Mutating a minibinder against a YdhG-like domain-containing protein

A tyrosine on a loop of the target, a YdhG-like domain-containing protein from Bacteria candidate phyla, dominated the binding site, where it lay against the second and third helices of a 71-residue minibinder. All structures and effects on binding described here were computed, and none was measured.

Target sequence: MKSPWYEYLNKLDKEKRDIVVTILAIAKKHTLEPEETMSYGVPTLKSNGNYIIAVAAHKNHVGVYPFGEAPIIAVKHMLGDVKTSKGTICFPYNALPTEEQLAAIVAFNLNR

Starting binder: MNEILFEIYEKASDIFEIDPDMDKEIRKQLKTVKTKKQAKKFLKEFLIMFPSSKEDQEKVKKIVKKAIKNN

This is the structural model for those sequences.
């Protein structure tokens, strides 16, 4: 059975595809009752109808979209110099998100 | 109708400070919106994906409500 992420992932070059697959796999491992979906063309995880995390590979960074400013504020102490905005965490390809960071984002959104 | 939806999105995008790469992707999705029902769903999901302060959300909801009323 085909994941809804398949078409997005296949359009990526191999290096970026491997990165996004790894990040999504780690996030999914920490997501209770995960549901794979798409939001605005971006691979997305839901849990029990709640949006948890979306991940996109861009030219110069990986965008992590945790569905709100609150989860970004909650994990900002773990992000160092990683650039953030109201709804985006921009991880450079030389400093990809760690499992600890991904788990914290997922945990915040699961307990929201 | 489509011009109004793009105008609404541009105002919402400013309020939520949408990154340029997501802006490009969202604009692609906007081109597929053809009905009022689809437009309401699109904007509802936008507020779900890019929620910010309650104040910012209310600004966007007012913009959406005005656009729906006028069409």
């Amino acid at each position: 059975m085909k994941s809804p992420w398949y078409e997005y992932l296949n359009k990526l070059d191999k290096e970026k595809r491997d990165i996004v697959v790894t990040i999504l796999a780690i996030a999914k491992k920490h997501t209770l009752e995960p549901e794979e979906t798409m939001s605005y063309g971006v691979p997305t995880l839901k849990s029990n109808g709640n949006y948890i995390i979306a991940v996109a590979a861009h030219k110069n960074h990986v965008g992590v979209y945790p569905f709100g400013e609150a989860p970004i504020i909650a994990v900002k102490h773990m992000l160092g110099d990683v650039k953030t905005s109201k709804g985006t965490i921009c991880f450079p390809y030389n400093a990809l998100p760690t499992e600890e960071q991904l788990a914290a984002i997922v945990a915040f959104n699961l307990n929201r | 109708m489509n011009e109004i939806l793009f105008e609404i999105y541009e105002k919402a995008s400013d309020i939520f400070e949408i990154d340029p790469d997501m802006d490009k992707e969202i604009r692609k999705q906007l081109k597929t919106v053809k009905t009022k029902k689809q437009a309401k769903k699109f904007l509802k999901e936008f507020l779900i994906m890019f929620p910010s302060s309650k104040e910012d959300q209310e600004k966007v909801k007012k913009i959406v409500k005005k656009a729906i009323k006028n069409n």

That tyrosine, target Tyr40, was surrounded by binder Met22, Ile26, Gln29, Phe42 and Met49, and hydrogen-bonded to the backbone of binder Phe42 and Phe46. Target Tyr51, Tyr65 and Phe67 offered further aromatic surface, while target Lys86 formed a salt bridge with binder Asp56. Each mutant was built on and compared with the best design so far, the incumbent, and its mutations were kept only if it was predicted to improve binding.

E25D was predicted to leave binding essentially unchanged. In helix 2, the glutamate had rested against target Gly41, whereas the shorter aspartate hydrogen-bonded to target His58, apparently an even exchange.

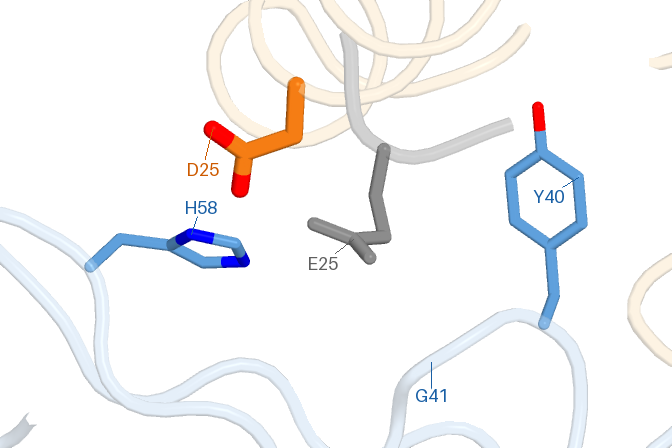
E25D beside target Tyr40, Gly41 and His58, with the old side chain in gray, the new one in orange and target residues in blue. These views use one predicted model apiece and draw its polar contacts as dashes; only those that persist from model to model count as bonds in the text.

D21R+I26E was predicted to impair binding. Binder Asp21 had contacted target His58, and Ile26 had covered target Tyr40, but the mutant could not be placed reliably. A charge against the tyrosine ring may have been costly, although its effect was not separated from the charge reversal at position 21.

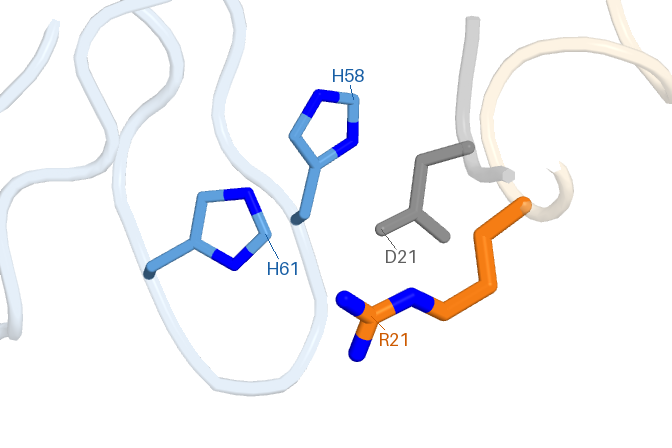
D21R near target His58 and His61, with the mutant laid onto the incumbent's pose.

I15L made no appreciable difference to predicted binding. A backbone hydrogen bond from this helix 1 position to target Lys86 disappeared, and leucine found no lasting contact, suggesting that the bond was dispensable.

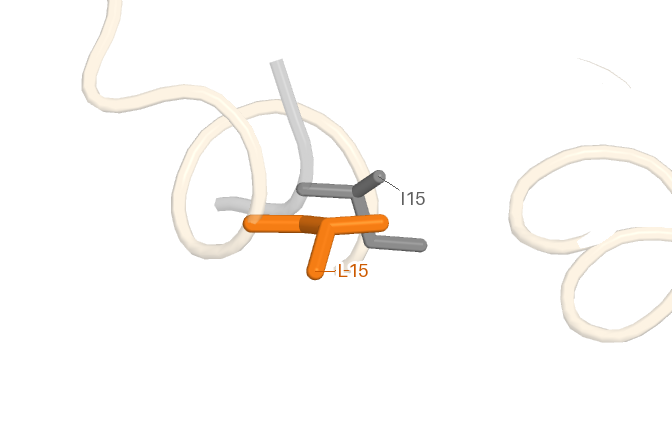
I15L, with no target residue close enough to be drawn.

F46M was neutral in the predictions. In helix 3, the backbone hydrogen bond to target Tyr40 gave way to methionine packing against that residue. Binder Phe50 also reached the tyrosine, so added nonpolar contact may have offset the loss.

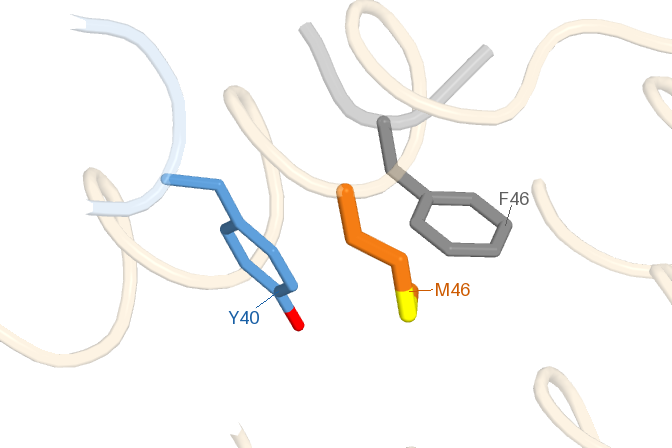
F46M beside target Tyr40.

With E17D, predicted binding stayed about level. Either acid at this binder loop position lay against target Lys86, so shortening the side chain preserved both charge and contact.

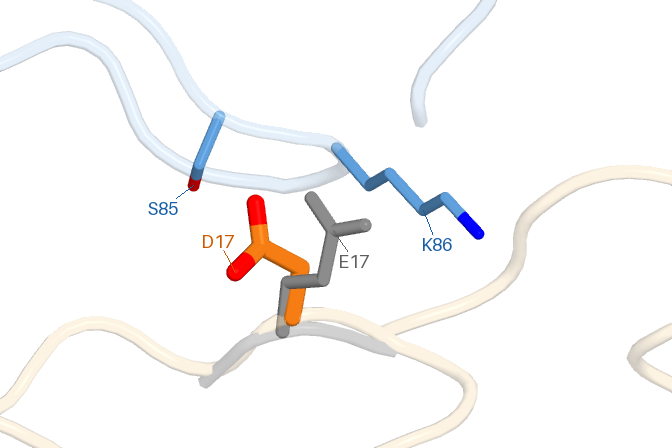
E17D beside target Ser85 and Lys86.

E25M was predicted neither to improve nor to impair binding. Contact shifted from target Gly41 to Val42, a reasonable partner for a nonpolar side chain, but the starting design remained the incumbent.

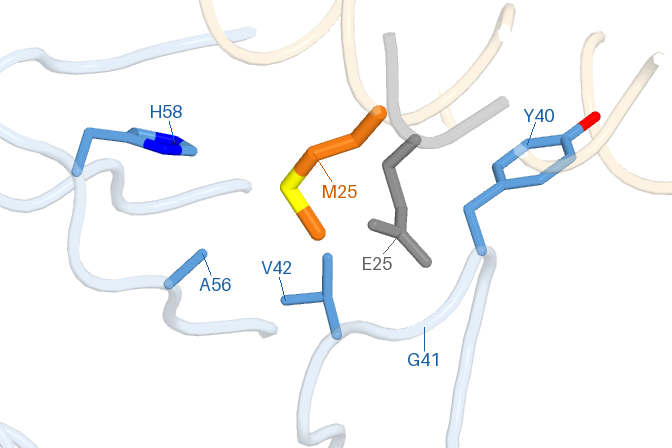
E25M among target Tyr40, Gly41, Val42, Ala56 and His58.

K41E+P51G was predicted to improve binding greatly and became the incumbent. Position 41 in helix 3 had no persistent target contact before or after, and glycine gave up the loop proline's contacts with target Phe67 and Gly68. The gains lay elsewhere, as binder Phe16, Glu45 and Ile48 settled against target Lys86, Ser39 and Phe67, respectively. A more flexible loop may have let helix 3 seat better, but neither mutation was tested alone.

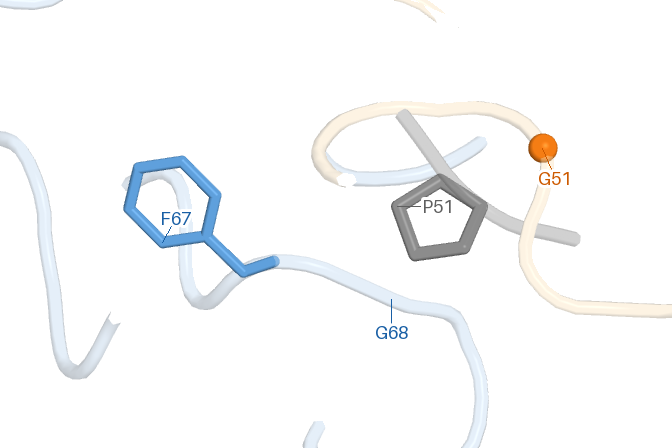
P51G beside target Phe67 and Gly68.

M22K+F42V+K69E severely impaired predicted binding and yielded no dependable bound arrangement. Binder Met22 had nestled among target Tyr40, Val42 and Tyr65, and binder Phe42 had flanked Tyr40, while Lys69 in helix 4 had no stable target contact. Burying a lysine and shrinking an aromatic side chain could each have disrupted the tyrosine's enclosure.

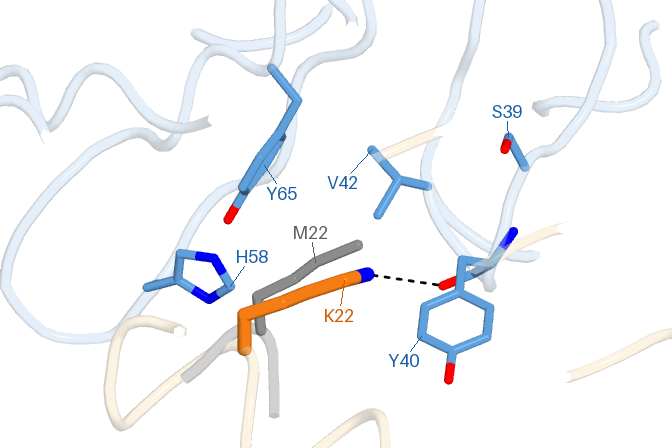
M22K among target Ser39, Tyr40, Val42, His58 and Tyr65.

D19N+E45H+F46Y was also predicted to impair binding severely, leaving the binder's placement uncertain. In the incumbent, hydrogen bonds had joined binder Asp19 to target Tyr65, binder Glu45 to target Ser39 and Tyr51, and the backbone of binder Phe46 to target Tyr40. With all these positions altered together, the loss could not be assigned to any one.

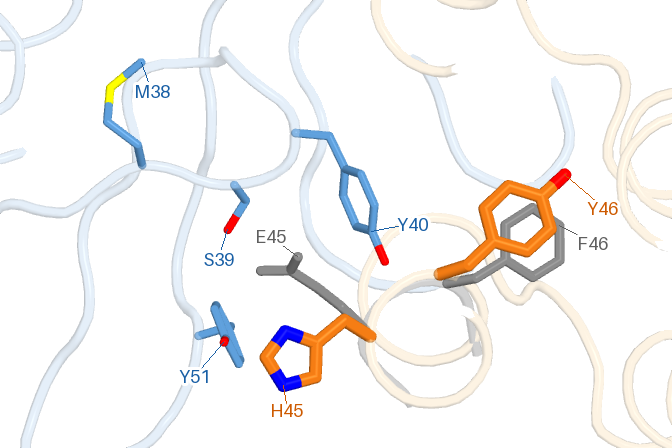
E45H+F46Y near target Met38, Ser39, Tyr40 and Tyr51.

For D56E, the prediction was impaired binding. The salt bridge from helix 4 to target Lys86 survived, but binder Phe16 parted from that lysine and binder Glu45 from target Ser39. The longer acid may have held the bridge at the price of shifting the rest of the interface.

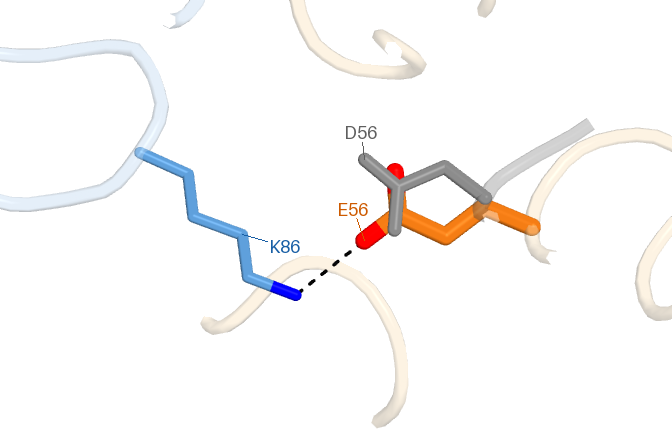
D56E beside target Lys86.

E45L was predicted to improve binding and was carried forward. Leucine gave up the glutamate's hydrogen bonds but still lay against target Ser39, Tyr40 and Tyr51. This largely aromatic patch probably suited a nonpolar side chain better than a carboxylate, which is costly to strip of water. The gain came even though binder Ile48 and Met49 lost contact with target Phe67 and Tyr65, respectively.

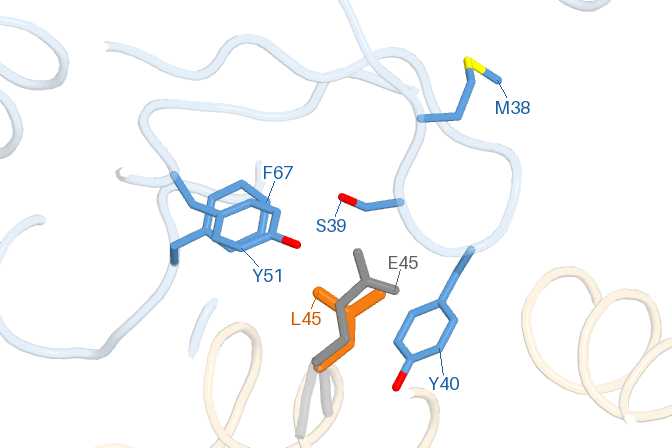
E45L among target Met38, Ser39, Tyr40, Tyr51 and Phe67.

L45A sharply impaired predicted binding. Alanine still touched target Tyr40 but no longer reached Ser39 or Tyr51, implying that leucine had helped by filling space and not merely by removing a charge. Binder Lys59 also came close to target Lys86, a potentially repulsive pairing.

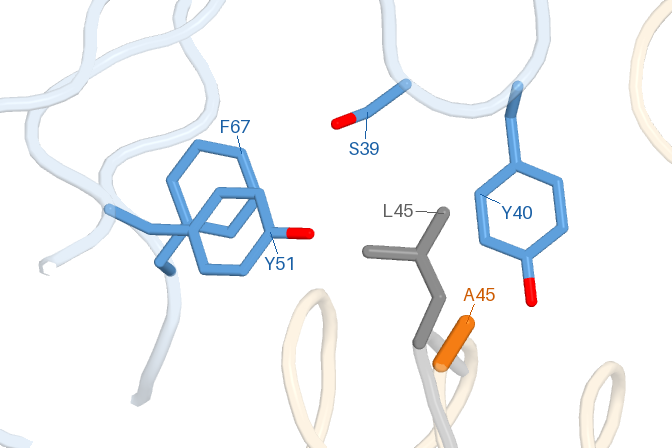
L45A among target Ser39, Tyr40, Tyr51 and Phe67.

E25V improved predicted binding and joined the incumbent. Glutamate had by then only grazed target Tyr40, Gly41 and Val42, and valine made similarly faint contact with target Tyr40, Val42 and His58. These contacts did not explain why valine helped where aspartate and methionine, in the starting design, had not.

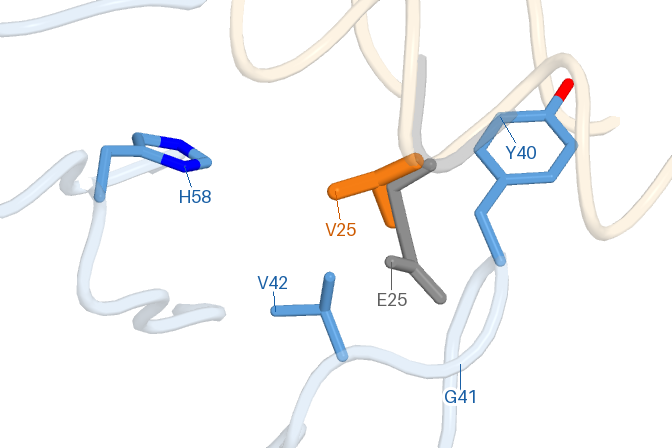
E25V near target Tyr40, Gly41, Val42 and His58.

I15V+M22F+Q29Y was predicted to improve binding, and all three mutations were retained. Position 15 remained without a firm contact. In helix 2, Phe22 kept only target Tyr65 of the methionine's partners, and Tyr29 kept target Tyr40 while losing Gly41. Binder Asp19, Ile48 and Phe50 gained contacts with target Thr88, Phe67 and Lys86, respectively. Pairing aromatic rings with the target's tyrosines may have helped, though individual contributions were unresolved.

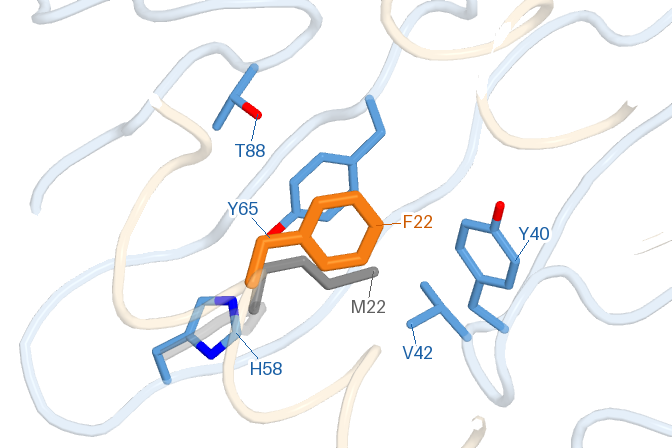
M22F among target Tyr40, Val42, His58, Tyr65 and Thr88.

L45W was predicted to impair binding heavily. Tryptophan met the same target residues as leucine, now including Phe67, but target Tyr40 lost its packing with binder Ile26 and Met49 and its hydrogen bond to binder Phe46. The bulky ring probably pried open the tyrosine's enclosure, which, together with the alanine result, pointed to a preference for intermediate size.

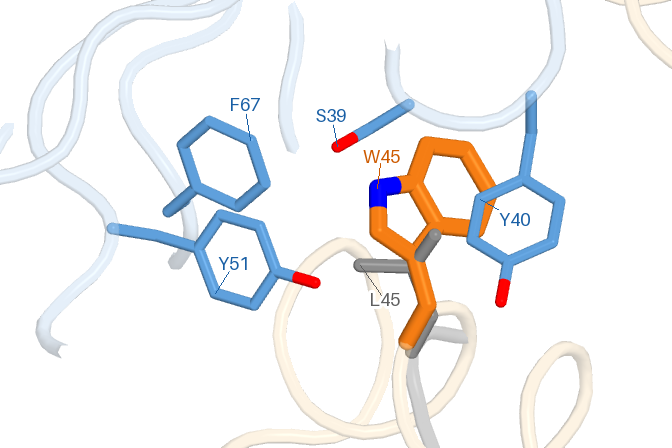
L45W among target Ser39, Tyr40, Tyr51 and Phe67.

E17L greatly impaired predicted binding. The loop glutamate had only brushed target Ser85, and leucine just skimmed Ser85 and Lys86. Farther away, binder Phe42 lost its hydrogen bond to target Tyr40, and binder Met49 and Phe50 left target Tyr65 and Lys86, respectively, although new hydrogen bonds formed elsewhere. Since aspartate had been tolerated, a negative charge near the target lysine may have mattered, but the direct contacts did not account for so large a loss.

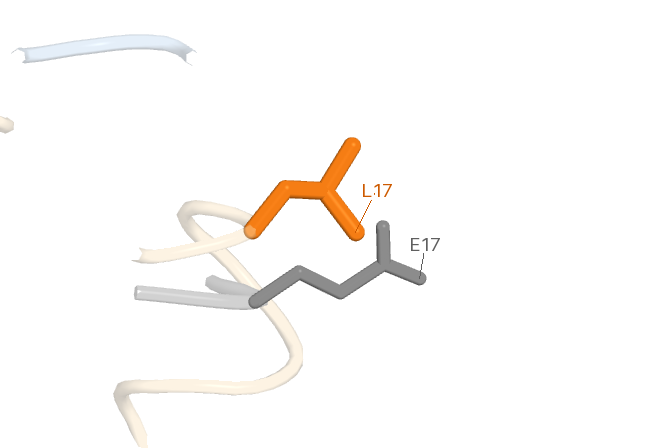
E17L, shown without target residues.

The best design overall carried I15V+M22F+E25V+Q29Y+K41E+E45L+P51G and was predicted to bind far better than the starting design.

Final binder: MNEILFEIYEKASDVFEIDPDFDKVIRKYLKTVKTKKQAKEFLKLFLIMFGSSKEDQEKVKKIVKKAIKNN

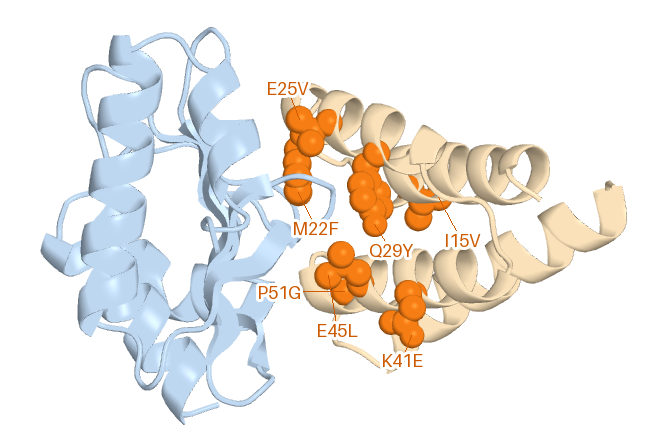
The final complex, with the target in pale blue, the binder in pale orange and side chains that differ from the start as orange spheres.

Overall, the predictions favored a binder that enclosed target Tyr40 in nonpolar and aromatic side chains, supplied by Ile26, Tyr29, Phe42, Leu45 and Met49, with backbone hydrogen bonds from positions 42 and 46. The clearest preference was for a medium-sized hydrophobic residue at binder position 45, spanning target Ser39, Tyr40, Tyr51 and Phe67. Binder Phe22 and Ile48 extended the cover over the target's other aromatic residues. Near target Lys86, the predictions favored aspartate at binder position 56 and an acid at 17. They also preferred valine at 25 and the combination of Glu41 with Gly51. They disfavored a very small or very large residue at 45, a longer acid at 56, leucine at 17, and combinations that put a charge at binder position 22 or 26.